Researcher: The target is 6-carboxy-5,6,7,8-tetrahydropterin synthase from Macrococcus, with this sequence: MNPLEHIQQPQQTSYYQKDILLNLSFTFTTTNRIFFPKGKHKDLFNHNYKFDLSIKSPVDTYGLAIDFYQIERDYNEKIAPQLNAPILNESLPEMNTTVENIAYFIWEQFENILDQTSTVQTLTLYETAHHSVSLNKDMMQ

The starting nanobody, numbered sequentially along its chain, is: QLQLVESGGGLVQAGGSMRLSCAASRNILIYYLGWHRQAPGKQRELVAKIGLFITNYADSVKGRFTISRDNTKNTVYLQMNSLKVEDTAVYYCAARSLSEKEVYWGQGTQVTVSS

Predicted starting complex, target first:
């Protein structure tokens, strides 16, 4: 039995229409070579990354911000193939694929795909459970 | 305020090459930069854009135009090769920071491709 079968569409059509933060989390797995001074490098094999993303969005007359699922679809179609690649150094533009540069890349990618009403506010990229970097809007000014 | 000044436009014969430059009044490292163009009677269209990692081109210019940036000179360039009469337009430099949606525009430079 569905306990919600009696629920009808509300008659109320006036809602509080301020901006809100949407919070999303994503993971990707890849193999990555990271370069250090004096010709040194570090290799991460099948390494799991996680990042948390906050997006500022207006709330519309239905009380809805932008759709979480649309953001996830756009990520999966346009960004994820570059990150979830077998070798990160080959899939990303030529750069040293440090956790810092990957964070800047992800920020730029999301700002490229979000519509005019929505902006990235924060991004935290975890290289391990205990090591992460964060970007916020003020840092990207 | 970020100010943008285009240069390098002019008259060129079809098949020729031209390089446009856009000088910015401050550091452009964290900016999305681009070139748009507007032909007479048409709407302004994106030609190319460049971030730190992303470059994108309109289909009509792929393989012929190259966008690049020199962050030490706060300048963005558009190298235009194999020019066609259809490339005739006013070309505008544009910039947007990665943290804001506001777009700063230059005043434009005329490119005329003669047959």
């Amino acid at each position: 039995m569905n306990p919600l079968e009696h629920i009808q569409q509300p008659q109320q059509t006036s809602y509080y229409q301020k901006d809100i933060l949407l919070n999303l989390s994503f993971t990707f797995t890849t193999t990555n070579r990271i370069f250090f001074p004096k010709g040194k490098h570090k290799d991460l094999f099948n390494h799991n990354y996680k990042f948390d993303l906050s997006i500022k969005s207006p709330v519309d007359t239905y009380g809805l911000a932008i759709d979480f699922y649309q953001i996830e679809r756009d990520y999966n179609e346009k960004i994820a193939p570059q990150l979830n690649a077998p070798i990160l150094n080959e899939s990303l533009p030529e750069m040293n694929t440090t956790v810092e540069n990957i964070a800047y890349f992800i920020w730029e990618q999301f700002e490229n795909i979000l519509d005019q009403t929505s902006t990235v506010q924060t991004l935290t990229l975890y290289e391990t459970a205990h090591h992460s970097v964060s970007l916020n809007k003020d840092m990207m000014q | 305020q970020l100010q943008l000044v285009e240069s390098g436009g002019g008259l060129v014969q079809a098949g020729g090459s031209m390089r446009l430059s856009c000088a910015a009044s401050r550091n452009i490292l964290i900016y999305y930069l681009g070139w748009h163009r507007q032909a007479p009677g048409k709407q302004r269209e994106l030609v190319a854009k460049i971030g730190l990692f992303i470059t994108n081109y309109a289909d009509s210019v792929k393989g012929r135009f190259t966008i690049s940036r020199d962050n030490t000179k706060n300048t963005v360039y558009l190298q235009m090769n194999s020019l066609k009469v259809e490339d005739t337009a006013v070309y505008y430099c544009a910039a947007r920071s990665l943290s804001e949606k506001e777009v700063y525009w230059g005043q434009g430079t005329q490119v005329t491709v003669s047959s």

Modeller: All structures and binding outcomes here are computed predictions, not assay measurements.

Researcher: What happens with the binder mutations Ile30 to Phe and Lys49 to Tyr?

Modeller: The pair is computed to be favorable and becomes the baseline. In CDR1, Ile30 rests against target Gln141, whereas Phe30 reaches target Tyr104 and Met140, plausible partners for an aromatic ring. In CDR2, Tyr49 keeps the lysine's hydrogen bond to target Asn112. Either mutation could supply the gain.

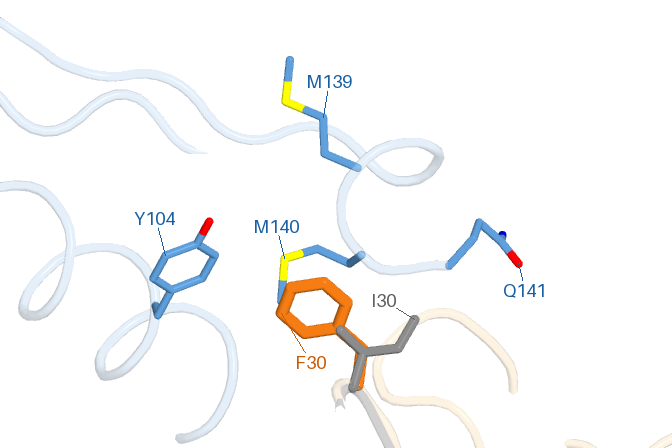
Ile30 to Phe near target Tyr104, Met140 and Gln141, with the old side chain gray, the new one orange and target residues blue. Only one of the repeated predictions is pictured each time, with dashes for its possible hydrogen bonds; some don't hold up in repeat predictions, and the text doesn't count them.

Researcher: And Tyr32 to Glu with Arg96 to Lys?

Modeller: That is computed to be unfavorable, so the baseline stays. Tyr32 packs against target Glu108 and Asn112 and hydrogen-bonds to their backbones, while Glu32 only grazes Asn112. In CDR3, Lys96 keeps the positive charge but loses arginine's salt bridge to target Glu111, perhaps through shorter reach. Binder Tyr49 and Ile54 also lose contacts, though Phe53 picks up target Asn101.

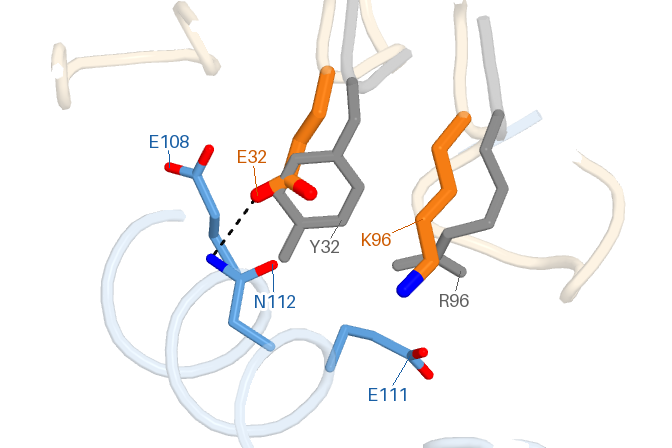
Tyr32 to Glu and Arg96 to Lys beside target Glu108, Glu111 and Asn112.

Researcher: What about Phe30 to Tyr with Tyr49 to Ser?

Modeller: This design is computed to be strongly unfavorable. It has no reliable pose, so its new contacts are unknown. Serine may be too short to reach target Asn112, or the added hydroxyl at binder position 30 may fit poorly beside target Tyr104 and Met140.

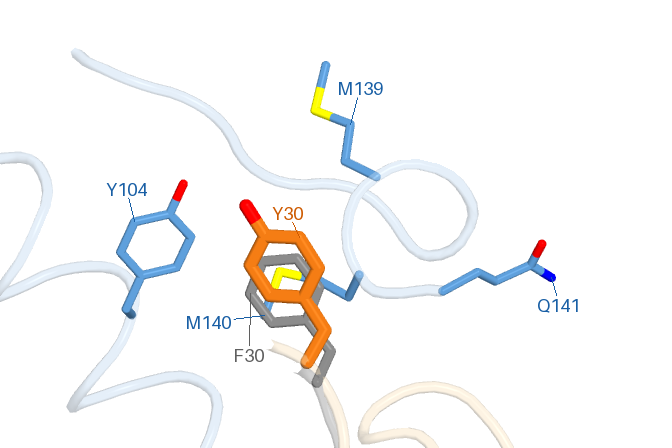
Phe30 to Tyr near target Tyr104 and Met140.

Researcher: Suppose Tyr49 to Ser comes with Lys101 to Gln.

Modeller: That too is computed to be strongly unfavorable, with the binder's placement uncertain. In the baseline, CDR3's Lys101 forms a salt bridge with target Glu111, hydrogen-bonds to the backbone of target Asp115 and Ser118, and lies against Gln116 and Thr119. Neutral glutamine cannot form that salt bridge, but Ser49 may also be responsible.

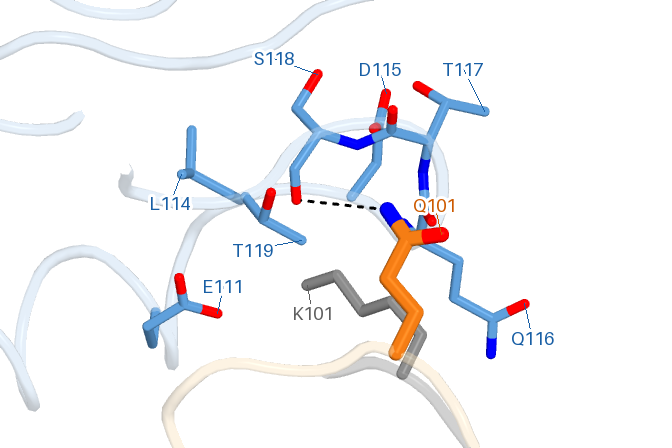
Lys101 to Gln among target Glu111, Asp115, Ser118 and Thr119.

Researcher: How do Leu98 to His and Lys101 to Leu fare?

Modeller: Together they are computed to be unfavorable. His98 gains a hydrogen bond to target Glu111 and packing against Met140, but lacks Leu98's backbone hydrogen bond to target Trp107. Leu101 holds no lasting contact, and binder Tyr32 trades its bonds to the target backbone for one to Glu111. The gains apparently cannot replace the lysine's polar network.

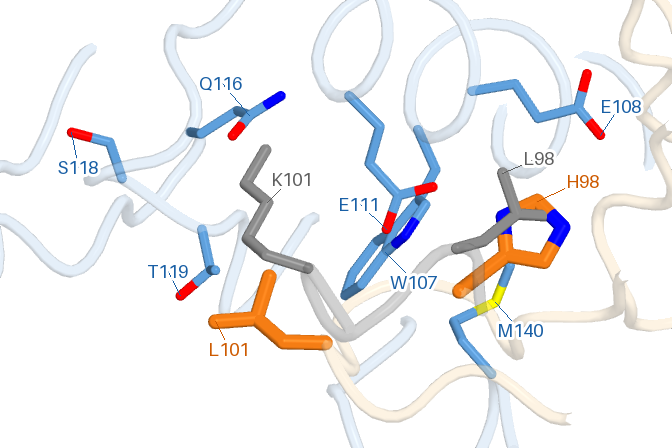
Leu98 to His and Lys101 to Leu near target Trp107, Glu111 and Met140.

Researcher: And Leu52 to His with Lys101 to Asn?

Modeller: The result is computed to be strongly unfavorable, and no dependable pose emerges. Leu52 bonds to target Glu108 through its backbone, which histidine could in principle preserve. Short, neutral Asn101 seems the likelier cause, although the pairing cannot establish that.

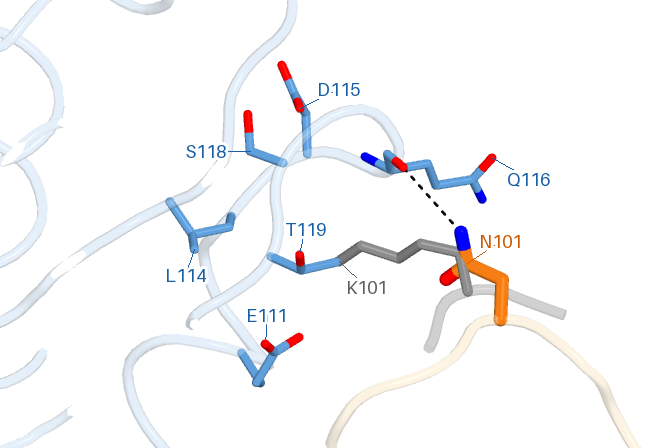
Lys101 to Asn beside target Glu111, Asp115 and Ser118.

Researcher: What do Phe30 to Asn and Ile54 to Thr do?

Modeller: They are computed to be strongly unfavorable. In the baseline, CDR2's Ile54 nestles against the target's helical Glu108, Gln109 and Asn112. Both replacements are smaller and more polar, suggesting lost packing, but the modelled complex is too uncertain to show it.

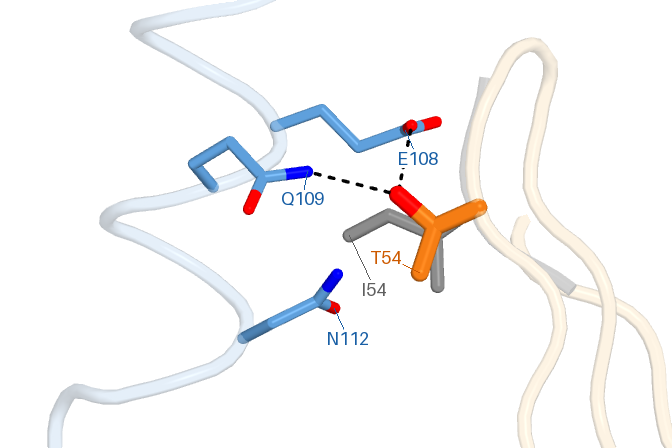
Ile54 to Thr against target Glu108, Gln109 and Asn112.

Researcher: What about Phe30 to Arg and Ile54 to Arg?

Modeller: The arginines are computed to be strongly unfavorable, leaving no trustworthy pose. Although target Glu108 offers an opposite charge, long charged side chains may substitute poorly for nonpolar packing at these positions.

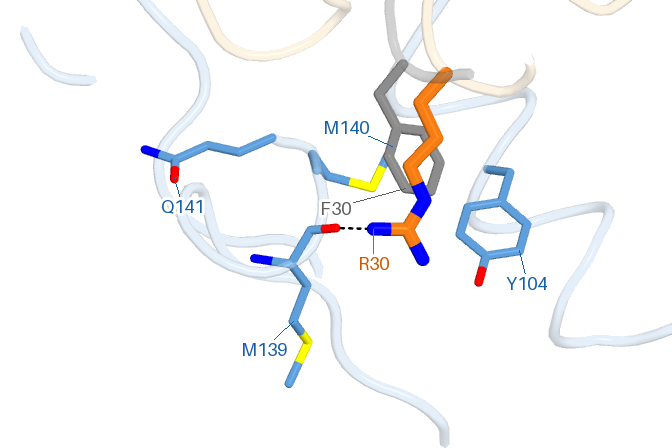
Phe30 to Arg near target Tyr104, Met140 and Gln141.

Researcher: And Arg96 to Ala with Ser99 to Lys?

Modeller: This CDR3 pair is computed to be strongly unfavorable. The pose is unresolved, but alanine cannot keep the salt bridge to target Glu111. Ser99 sits against target Lys137 and Met140, where a lysine might bring crowding and charge repulsion.

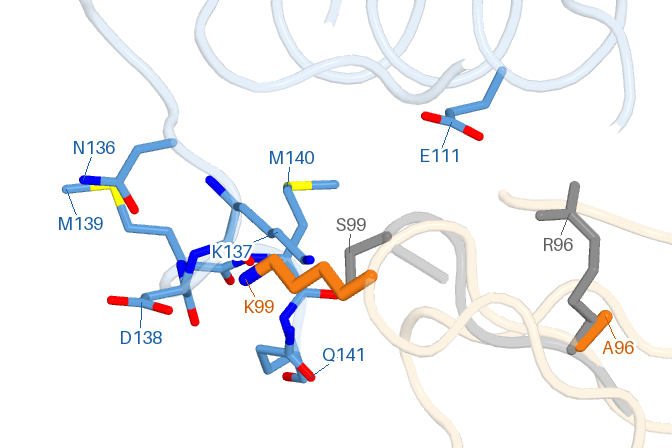
Ser99 to Lys and Arg96 to Ala, overlaid on the baseline pose near target Glu111, Lys137 and Met140.

Researcher: How does Phe30 to Val with Ile54 to Gln compare?

Modeller: Against the baseline, it is computed to be strongly unfavorable. Valine may not span target Tyr104 and Met140, and glutamine puts a polar amide where isoleucine meets the helix. Without a credible pose, both explanations are tentative.

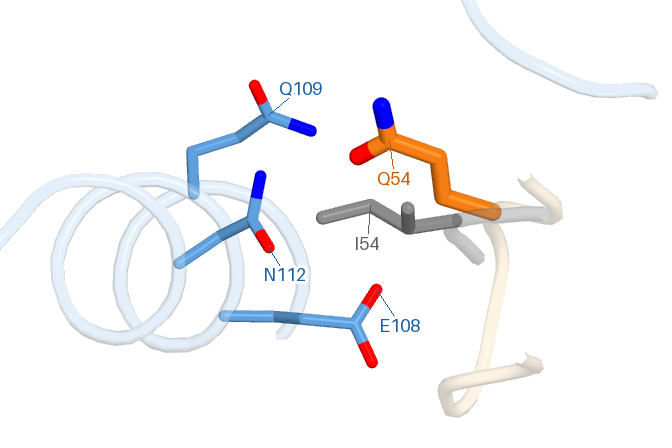
Ile54 to Gln, overlaid on the baseline pose beside target Glu108, Gln109 and Asn112.

Researcher: What happens with Tyr32 to Ile and Asn56 to Glu?

Modeller: This design is computed to be favorable, and both mutations join the baseline. Ile32 gives up the tyrosine's contacts with target Glu108 and Asn112, and CDR2 position 56 has no persistent contact before or after. Elsewhere, binder Tyr49 gains packing against target Asn112, and Arg96 gains a hydrogen bond to the backbone of target Glu111. Neighbors may settle better, but the mutated residues' own contacts do not explain the gain.

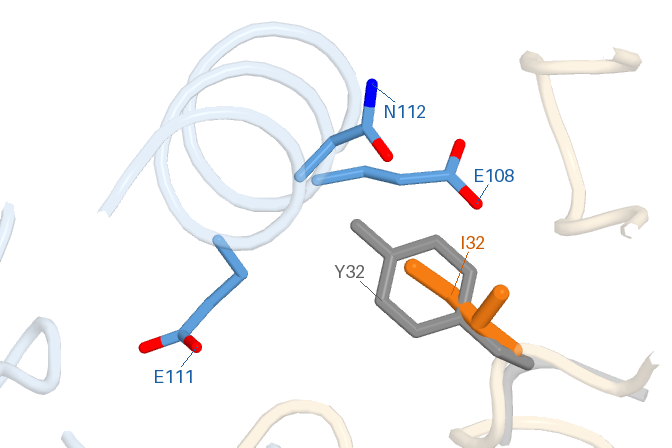
Tyr32 to Ile near target Glu108, Glu111 and Asn112.

Researcher: And Ile54 to His with Lys101 to His?

Modeller: The histidines are computed to be strongly unfavorable, and the binder cannot be placed reliably. A polar ring may fit the target helix less well than isoleucine, and mostly neutral histidine lacks lysine's reach and charge for target Glu111.

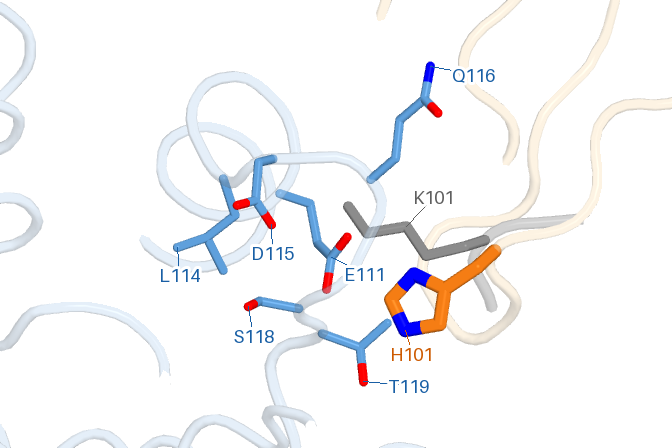
Lys101 to His, overlaid on the baseline pose among target Glu111, Asp115 and Ser118.

Researcher: What do Phe30 to Asn and Ile54 to Thr do on this baseline?

Modeller: Again they are computed to be strongly unfavorable. Here Phe30 lies against target Met140 and Gln141, while Asn30 merely brushes Gln141. Thr54 replaces isoleucine's packing with hydrogen bonds to target Glu108 and Gln109. Binder Tyr49 loses its bond to target Asn112, although CDR3 gains contacts. Added hydrogen bonds seem not to repay the lost packing.

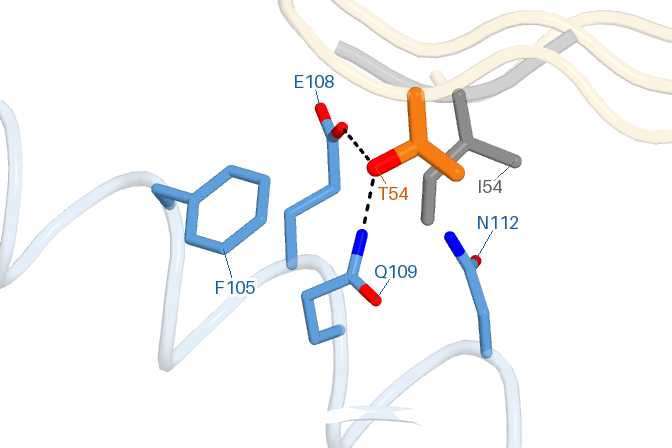
Ile54 to Thr near target Phe105, Glu108, Gln109 and Asn112.

Researcher: How about Leu52 to Phe with Arg96 to Gly?

Modeller: That combination is computed to be strongly unfavorable. Phe52 keeps the backbone bond to target Glu108, but Gly96 loses both the salt bridge and the hydrogen bond to target Glu111. This points toward glycine, which might also loosen CDR3, though its effect is not isolated.

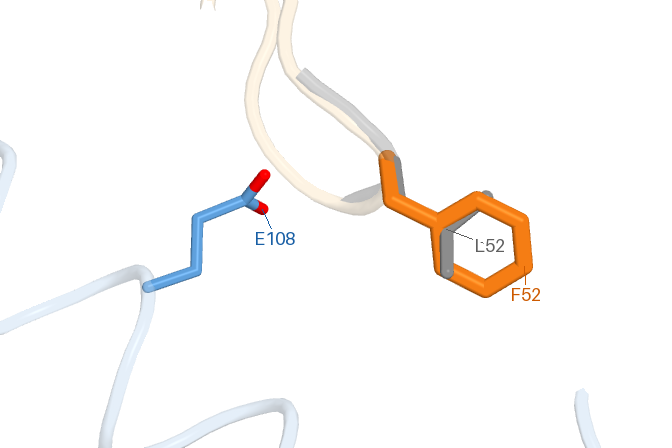
Leu52 to Phe beside target Glu108.

Researcher: And Gly51 to Asn with Ile54 to Leu?

Modeller: These are computed to be strongly unfavorable, with no convincing pose. In CDR2, Gly51 skims target Glu108, so an added side chain could crowd it or distort the loop. Leucine stays nonpolar, but its different branching may fit the target helix poorly.

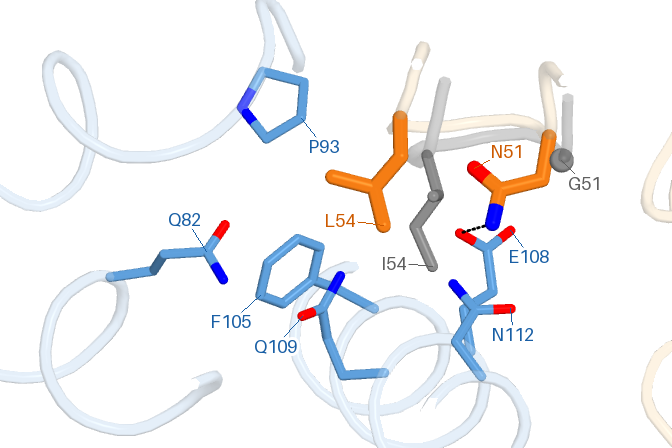
Ile54 to Leu and Gly51 to Asn near target Phe105, Glu108, Gln109 and Asn112.

Researcher: What does Glu100 to Thr do?

Modeller: It is computed to be favorable and is carried forward. Glu100 has only glancing contact with target Lys137 and Gln141, as Thr100 does with target Thr119 and Lys137. Binder Lys101 gains hydrogen bonds to the backbone of target Glu111 and Leu114, releasing Asp115 and Gln116, while binder Arg96 loses its salt bridge. Removing a neighboring negative charge may help the lysine settle.

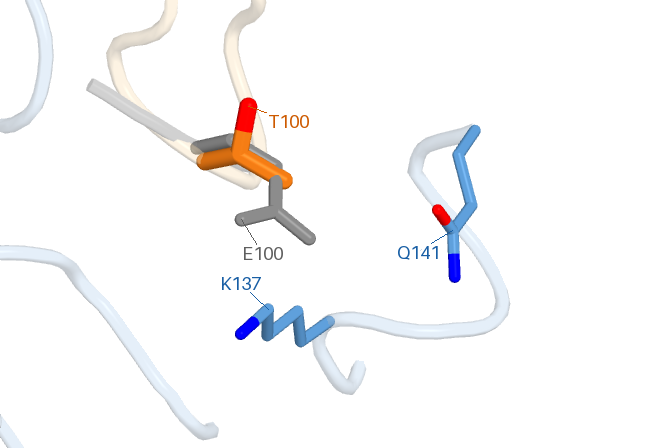
Glu100 to Thr near target Lys137 and Gln141.

Researcher: Which design ranks highest overall?

Modeller: The one combining Ile30 to Phe, Tyr32 to Ile, Lys49 to Tyr, Asn56 to Glu and Glu100 to Thr. It is computed to be far more favorable than the start, with moderate confidence in its interface. Its sequence is: QLQLVESGGGLVQAGGSMRLSCAASRNILFYILGWHRQAPGKQRELVAYIGLFITEYADSVKGRFTISRDNTKNTVYLQMNSLKVEDTAVYYCAARSLSTKEVYWGQGTQVTVSS

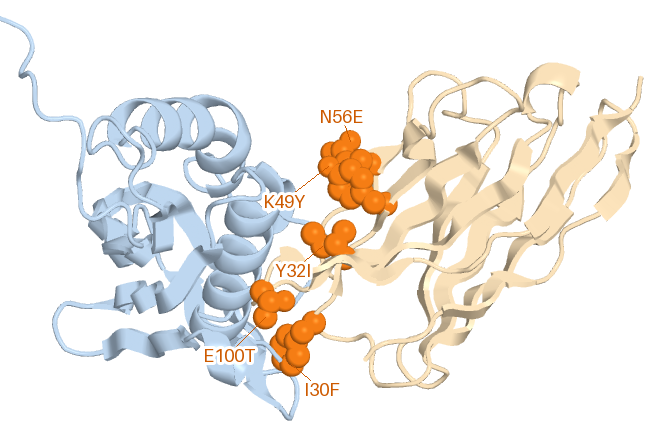
The final complex, with the target pale blue, the binder pale orange and side chains differing from the start as orange spheres.

Researcher: What does this target want from a binder?

Modeller: The predictions favor packing along the target helix, with binder Ile54 against Glu108, Gln109 and Asn112, and binder Tyr49 hydrogen-bonding to Asn112. Binder Phe53, never varied, covers target Met95, Tyr104 and Phe105, while the CDR2 backbone bonds to target Glu108. They also favor the binder's aromatic Phe30 and small Ser99 by target Met140, its long, positive Arg96 and Lys101 by target Glu111, and threonine over glutamate at binder position 100.

They disfavor designs that make binder position 30 or 54 polar, shorten position 49, or replace Arg96 or Lys101. Only Thr100 is assessed alone, so the other preferences are inferred from paired mutations.